The starting design was a 112-residue nanobody modelled against a thioredoxin-like fold domain-containing protein from Erysipelotrichales.

Target sequence: MKKLFILILSVFMLMGCSSKTETISLKKPVTIAFYSIADCGECKAFKKNAIPYFKKVFGKQVTIKMYDMDATSTKTHYDTAINRLADFDQEYYGMGPFIDIEGYFSYLGYRAGDEEAIAKDIHNAQYDKKLTSTLEGHRFSYKS

Starting design: EVQLVESGGGLVQAGGSLRLSCVASGIDISKRRIAWYRQPPGNERDWVATIVSDSTVYADSVKGRFTVSRDNAKNTLYLQMNSLEPEDTATYYCWDWNHKIWGQGTLVTVSS

Backbone model:
Amino acid sequence: MKKLFILILSVFMLMGCSSKTETISLKKPVTIAFYSIADCGECKAFKKNAIPYFKKVFGKQVTIKMYDMDATSTKTHYDTAINRLADFDQEYYGMGPFIDIEGYFSYLGYRAGDEEAIAKDIHNAQYDKKLTSTLEGHRFSYKS
Amino acid sequence: EVQLVESGGGLVQAGGSLRLSCVASGIDISKRRIAWYRQPPGNERDWVATIVSDSTVYADSVKGRFTVSRDNAKNTLYLQMNSLEPEDTATYYCWDWNHKIWGQGTLVTVSS
């Protein structure tokens, strides 16, 4: 398979196309709640890079909820989300982007490329595998 | 270009008061997530307080003594420090979470 795929890809690369089968099958659908703040470079990068990536790799199994941290209606959703977290210090309150993987865990902050580790964490959580260490400093567990 | 400039530090006796200013340029401070941090001599920076739109949050060590406020017309954040203790001696910084920018700091010395 890999050798045959590489040979096929070489011919296909002469035609300017390569395989991009990067889909990730989940045991059940996942909702990603994204809490954005205004004038936020990381929030813009998440919208540009991470959201399209999650839609590509998870397909119909992912739902993206978008919240504006400055909207009054967001406060109840945000406060509920952070109340689920085991180690969320007051220092982090209102900081963004805040990314809640509903039913699993949350992240504070985003850098381009983080979406690959996030997708792996979602998959691994559903398949009872270890989460990545890449984002450990930015990831928050739910209360037991 | 975003800049944050702290001022108002100085020498004060224990039990005294001081007001620090953080003047912002290149951003509109009115809805930004701005925090005060402090670095005691020879130690790491500690979080002091944060102002978010309609919320203010304080570290336990300063609750009831320190107050954060904003003057949007002057694009300035304030830290009012009351009932100062020697343990409050530090260089005080403001921090803009959105742009990951620190000010230069202002030194507060509280003598016993």
């Amino acid at each position: 398979m890999k050798k045959l795929f590489i040979l096929i890809l070489s011919v296909f690369m002469l035609m300017g196309c390569s395989s991009k089968t990067e889909t990730i099958s989940l045991k059940k659908p996942v909702t990603i709640a994204f809490y954005s703040i205004a004038d936020c470079g990381e929030c813009k990068a998440f919208k540009k890079n991470a959201i399209p990536y999650f839609k590509k790799v998870f397909g119909k199994q992912v739902t993206i909820k978008m919240y504006d941290m400055d909207a009054t209606s967001t406060k109840t959703h945000y406060d509920t989300a952070i109340n689920r977290l085991a180690d969320f210090d007051q220092e982090y309150y209102g900081m963004g982007p805040f990314i809640d993987i509903e039913g699993y865990f949350s992240y504070l902050g985003y850098r381009a490329g983080d979406e690959e580790a996030i997708a792996k964490d979602i998959h691994n959580a559903q398949y009872d595998k270890k989460l990545t260490s890449t984002l450990e400093g930015h990831r928050f567990s739910y209360k037991s | 270009e975003v800049q944050l400039v702290e001022s108002g530090g100085g020498l004060v006796q224990a039990g005294g008061s001081l007001r620090l200013s953080c003047v912002a340029s290149g951003i509109d401070i009115s809805k930004r997530r701005i925090a005060w941090y402090r670095q005691p001599p020879g130690n790491e920076r500690d979080w002091v307080a944060t102002i978010v739109s309609d919320s203010t949050v304080y570290a336990d060590s300063v609750k009831g003594r320190f107050t954060v406020s904003r003057d949007n017309a002057k694009n300035t954040l304030y830290l009012q420090m009351n009932s100062l203790e020697p343990e409050d001696t530090a260089t005080y910084y403001c921090w803009d979470w959105n742009h990951k920018i620190w000010g230069q700091g202002t030194l507060v010395t509280v003598s016993s």

However plausible, all structures and binding effects here were computed, not measured. Numbering runs sequentially along each chain rather than following an antibody scheme.

In the nanobody's CDR1, R32 and R33 formed salt bridges with target D39 and D70, respectively. CDR2 lay against target D70, Y93 and G94, while CDR3 reached the target loops around I37 and M95. Framework residues Y37 and W47 both met target E91. Each candidate was made from the best design so far, called the parent.

## Candidate 1: R33H

When R33H was introduced, the predicted complex was about as tight as before, and the parent stayed. Histidine gave up arginine's salt bridge to target D70 and contact with M95, but still touched I37 and hydrogen-bonded to the G94 backbone. That salt bridge therefore seemed dispensable.

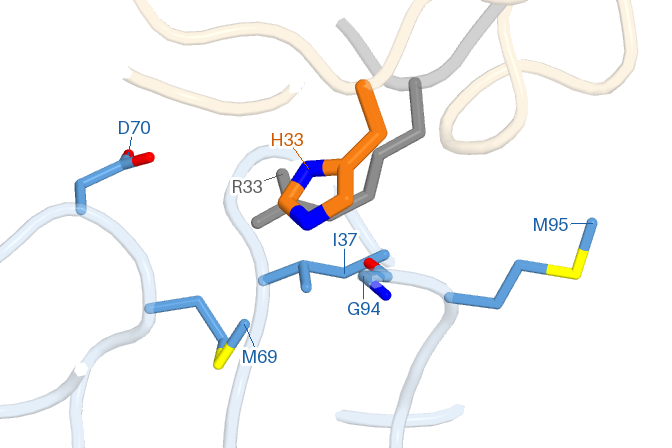
R33H near target I37, D70 and G94, with the old side chain gray, the new one orange and target residues blue. Dashes in these pictures mark polar contacts in a single prediction; the text follows the consensus of the predictions, so the two can differ.

## Candidate 2: T50N

The T50N variant's predicted binding paralleled the parent's, and the edit was not kept. In CDR2, threonine had only grazed target E91, Y93 and M95. Asparagine hydrogen-bonded to the E91 backbone, but binder W97 lost its bond to the target G96 backbone, perhaps cancelling the benefit.

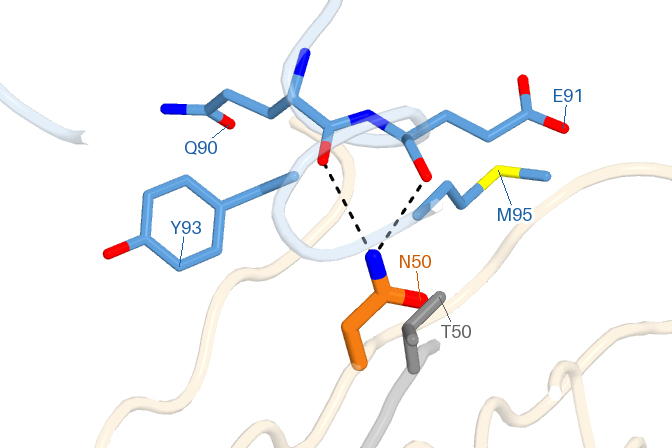
T50N near target E91, Y93 and M95.

## Candidate 3: V52P and K100F

V52P with K100F was computed to be strongly affinity-reducing. V52 in CDR2 had rested on target G94, whereas K100 in CDR3 had no lasting contact. The variant could not be placed reliably. Proline may have distorted CDR2, but neither edit was tried alone.

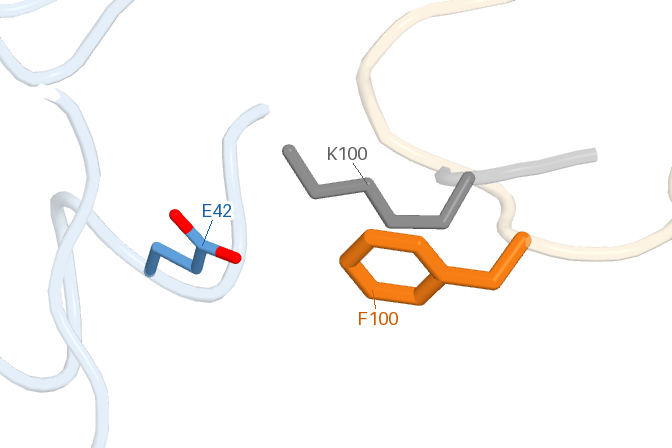
K100F near target E42, with the variant laid onto the earlier design's pose.

## Candidate 4: N98L

N98L was predicted to enhance affinity over the parent, and was carried forward. In CDR3, asparagine had touched target I37 and hydrogen-bonded to the A38 backbone; leucine instead lay against D39 and C40. Binder W97 gained contact with target I37. Better nonpolar packing plausibly outweighed two losses: binder R32's salt bridge to target D39 and W97's hydrogen bond to target G96.

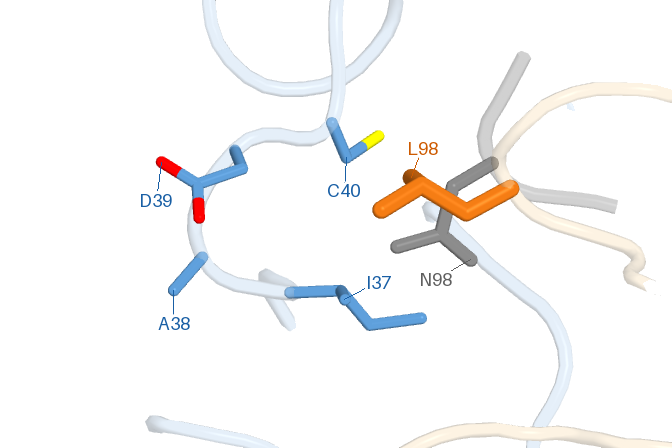
N98L near target I37, A38, D39 and C40.

## Candidate 5: T50N and V52I

Combining T50N and V52I gave a large predicted affinity loss and no dependable pose. Binder T50 had brushed target E91 and Y93, while V52 sat against target Y93 and G94. Because T50N was tolerated earlier, crowding by the larger isoleucine was a possible, unconfirmed cause.

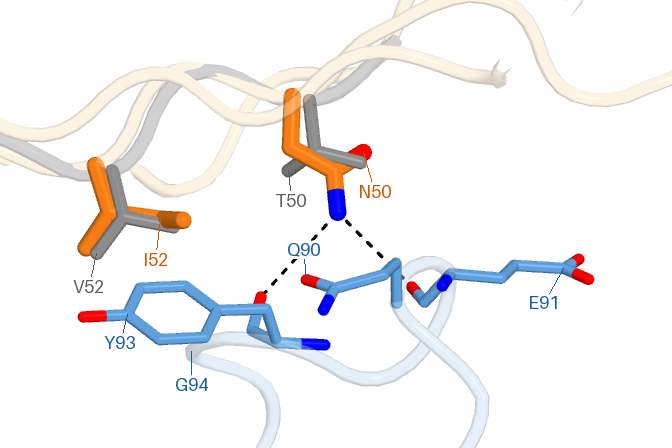
V52I and T50N near target E91, Y93 and G94.

## Candidate 6: R33M and S53P

Against the parent, the variant with R33M and S53P was expected to bind far more weakly, and its placement was uncertain. Methionine could not reproduce arginine's polar bonds to target D70 and G94. Proline, replacing a serine that skimmed target D70, may have strained CDR2. Their effects could not be separated.

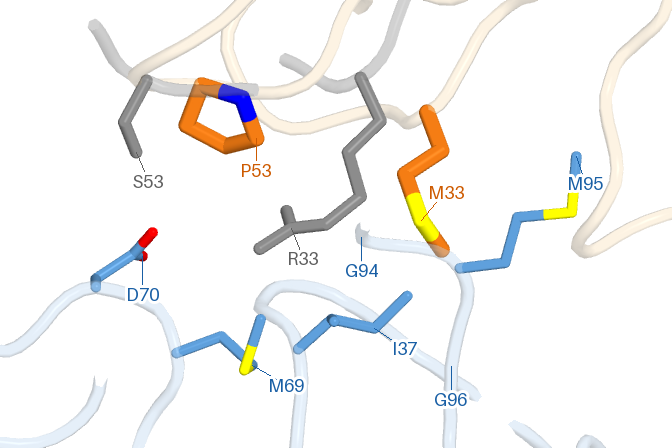
R33M and S53P near target I37, D70 and G94.

## Candidate 7: T50I and L98F

When T50I and L98F were introduced, the modelled complex was far weaker, with no convincing arrangement. Isoleucine removed a hydroxyl near target E91 and Y93, and phenylalanine put a rigid ring where leucine had fitted against target D39 and C40. Either could have spoiled the fit.

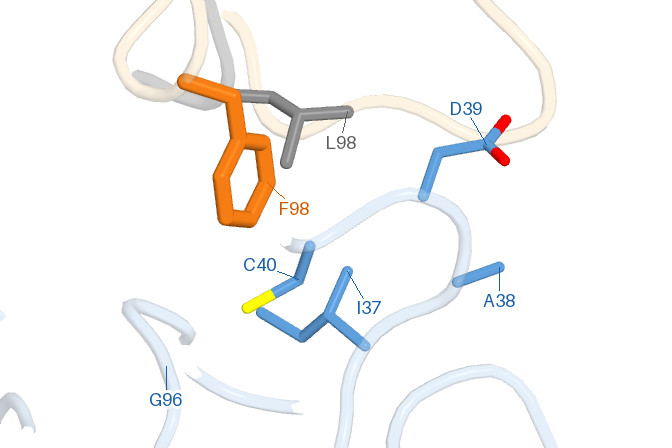
L98F near target I37, D39 and C40.

## Candidate 8: R33H and V57F

With R33H and V57F, predicted binding far outperformed the parent's, and both edits were kept. In CDR2, phenylalanine extended valine's contact with target Y93 to Q90. H33 exchanged arginine's contacts for packing on target M95 and a hydrogen bond to the Y93 backbone, while binder R32 took over the salt bridge to target D70. R33H alone had been neutral in an earlier parent, suggesting that the larger ring mattered, though the edits may have cooperated.

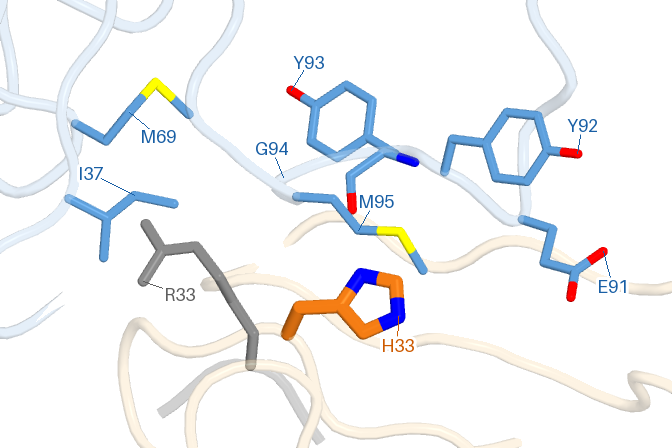
R33H near target Y93, G94 and M95.

## Candidate 9: K31Y and H33M

The CDR1 pair K31Y and H33M was sharply affinity-reducing in prediction. K31 had scarcely reached target D70, and H33 had held target Y93 and M95. The binder now sat differently, with Y31 meeting target R111 and H138, and M33 meeting target Y92, L108, G137 and F140. These new contacts apparently did not compensate for leaving the old pose.

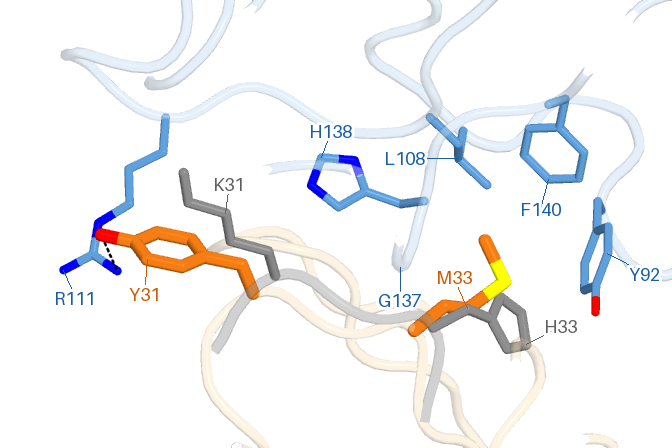
H33M and K31Y near target Y92, R111 and F140, with the old binder laid onto the new pose.

## Candidate 10: W97M

W97M, compared with the parent, was predicted to reduce affinity greatly, leaving no trustworthy pose. This CDR3 tryptophan had spanned target I37, M95 and G96. A thin, flexible methionine probably could not replace a broad ring bridging two target loops.

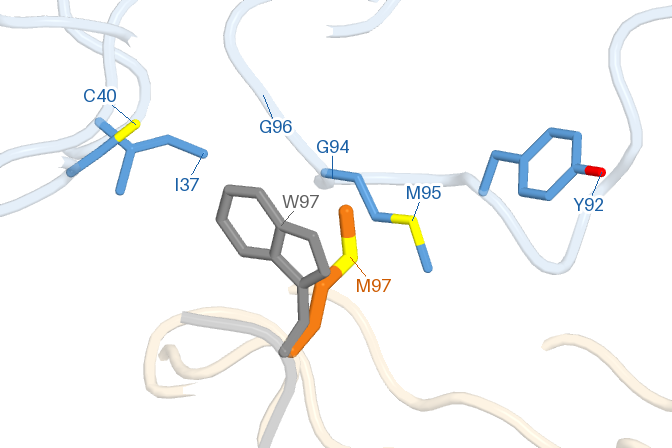
W97M near target I37, M95 and G96, with the variant laid onto the earlier design's pose.

## Candidate 11: R32Y

R32Y brought a large loss in predicted affinity, and the binder's position became uncertain. Arginine had supplied the salt bridge to target D70, which uncharged tyrosine could not form. With binder R33 already replaced, this positive charge may have become especially important.

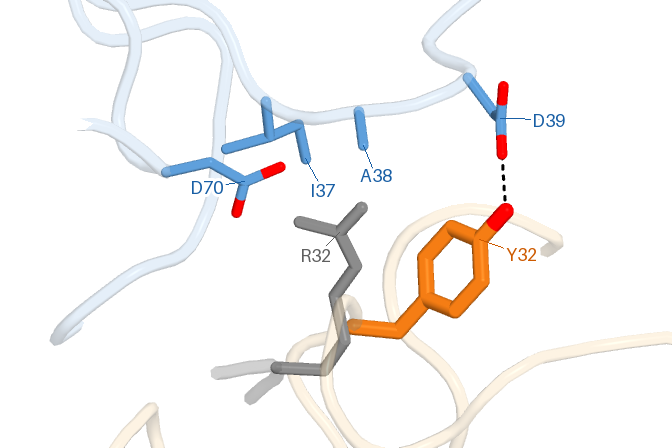
R32Y near target I37, D39 and D70.

## Candidate 12: V52A and F57H

Set beside the parent, the variant with V52A and F57H was expected to bind more weakly. Alanine kept valine's contact with target Y93 but lost G94. Histidine still met target Q90 and Y93, and binder S55 gained contact with Y93. Smaller, less hydrophobic side chains may have covered this patch less well, though neither edit was isolated.

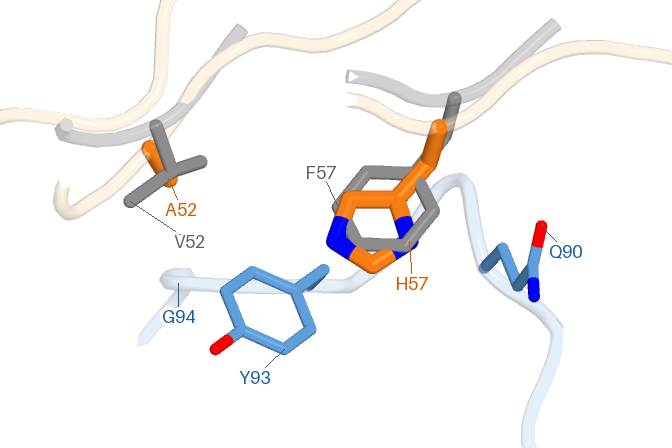
F57H and V52A near target Q90, Y93 and G94.

## Candidate 13: T50K

When T50K was introduced, the predicted complex was weaker. Lysine reached target E91 and Y93, which threonine had only brushed, and hydrogen-bonded to both backbones. Binder H33 gained contact with target G94 but lost its bond to Y93, while binder V52 and S55 let go of target G94 and K75, respectively. The long side chain seemingly gained contacts at its neighbours' expense.

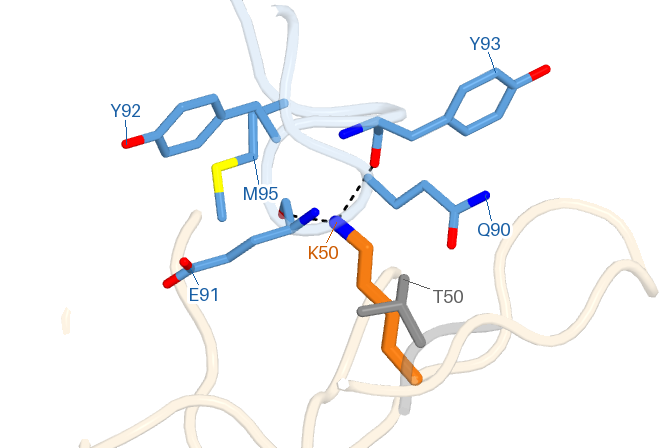
T50K near target E91, Y92 and Y93.

## Candidate 14: S55T and F57Y

The variant with S55T and F57Y outperformed the parent in predicted binding and replaced it. In CDR2, threonine kept serine's hydrogen bond to target K75 and added packing against Y93, plausibly through its extra methyl group. Tyrosine retained phenylalanine's contacts with target Q90 and Y93, and binder R32 gained contact with target I37. Neither edit could be credited alone.

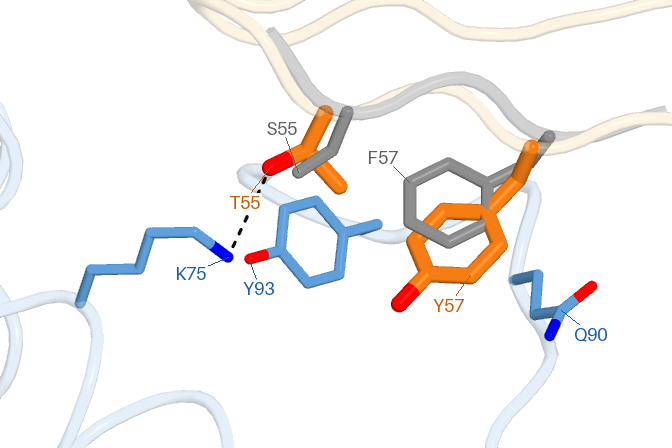
F57Y and S55T near target K75, Q90 and Y93.

## Candidate 15: H33P and L98N

H33P with L98N was modelled as strongly affinity-reducing, with no clear placement. Proline removed the histidine that had engaged target Y93 and M95, while asparagine put a polar group where leucine had covered target I37 and C40. Either change, or both, could have been responsible.

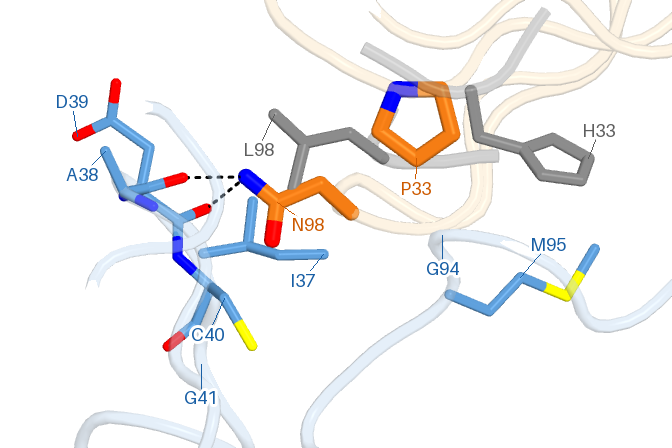
H33P and L98N near target I37, C40 and M95.

## Candidate 16: Y57I

Y57I was predicted to reduce affinity relative to the parent. Isoleucine still touched target Q90 and Y93, but binder R32 lost target I37 and H33 lost its bond to the target Y93 backbone. A flat ring here may have seated the binder better than a branched side chain.

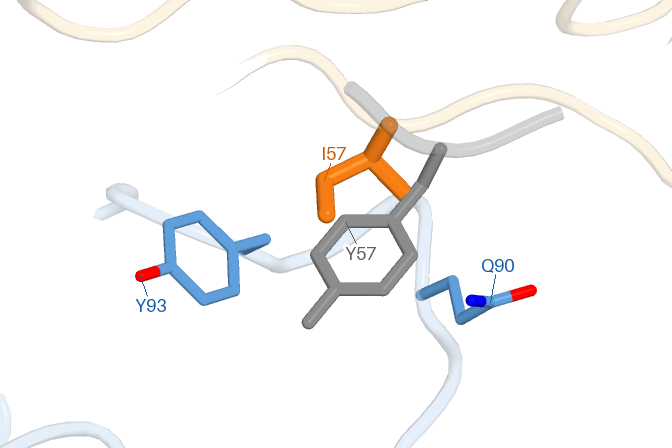
Y57I near target Q90 and Y93.

## Candidate 17: T50S

T50S produced a large predicted affinity loss. Threonine had lightly touched target Q90, E91 and Y93, and serine grazed only E91, a difference too small to explain the result. However, binder T55 lost target K75 and Y93, and W97 lost target I37, suggesting a wider shift in fit.

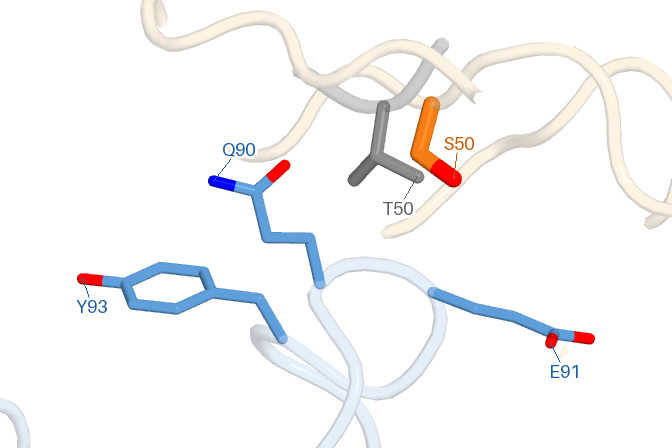
T50S near target Q90, E91 and Y93.

## The final design

Candidate 14 was the best overall. It carried R33H, S55T, V57Y and N98L relative to the start, with far better predicted binding and a confidently modelled interface.

Final sequence: EVQLVESGGGLVQAGGSLRLSCVASGIDISKRHIAWYRQPPGNERDWVATIVSDTTYYADSVKGRFTVSRDNAKNTLYLQMNSLEPEDTATYYCWDWLHKIWGQGTLVTVSS

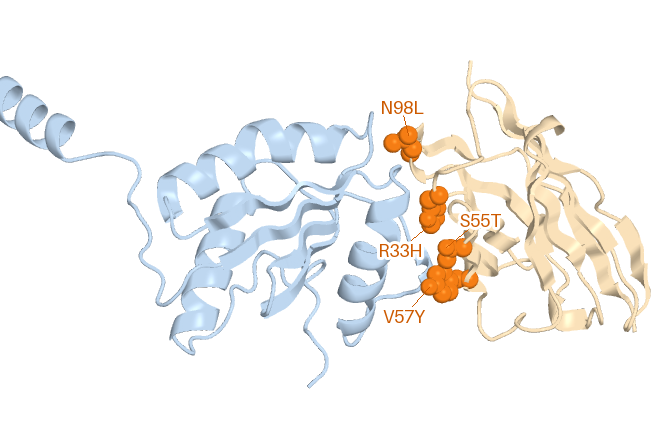
The final complex, with the target pale blue, the binder pale orange and side chains that differ from the start as orange spheres.

The predictions favored broad packing across the target's loops: tryptophan at binder position 97 over target I37, M95 and G96, leucine at 98 against target I37 and C40, and a large aromatic ring at 57 on target Q90 and Y93. Compact binder residues V52 and T55 also flanked that Y93. Polar support came from binder R32 to target D70, H33 to the target Y93 backbone and T55 to target K75. Framework Y37 and W47 held target E91 but were never varied.

The predictions argued against replacing binder W97 or Y57 with a nonaromatic side chain, or removing R32's charge. Position 50 favored a modest polar residue, tolerating asparagine early on but neither smaller serine nor longer lysine later, so its light contact did not make it free to change. Prolines in CDR1 or CDR2, methionine at 33, resizing V52 and phenylalanine at 98 also looked best avoided, although each appeared only in paired edits.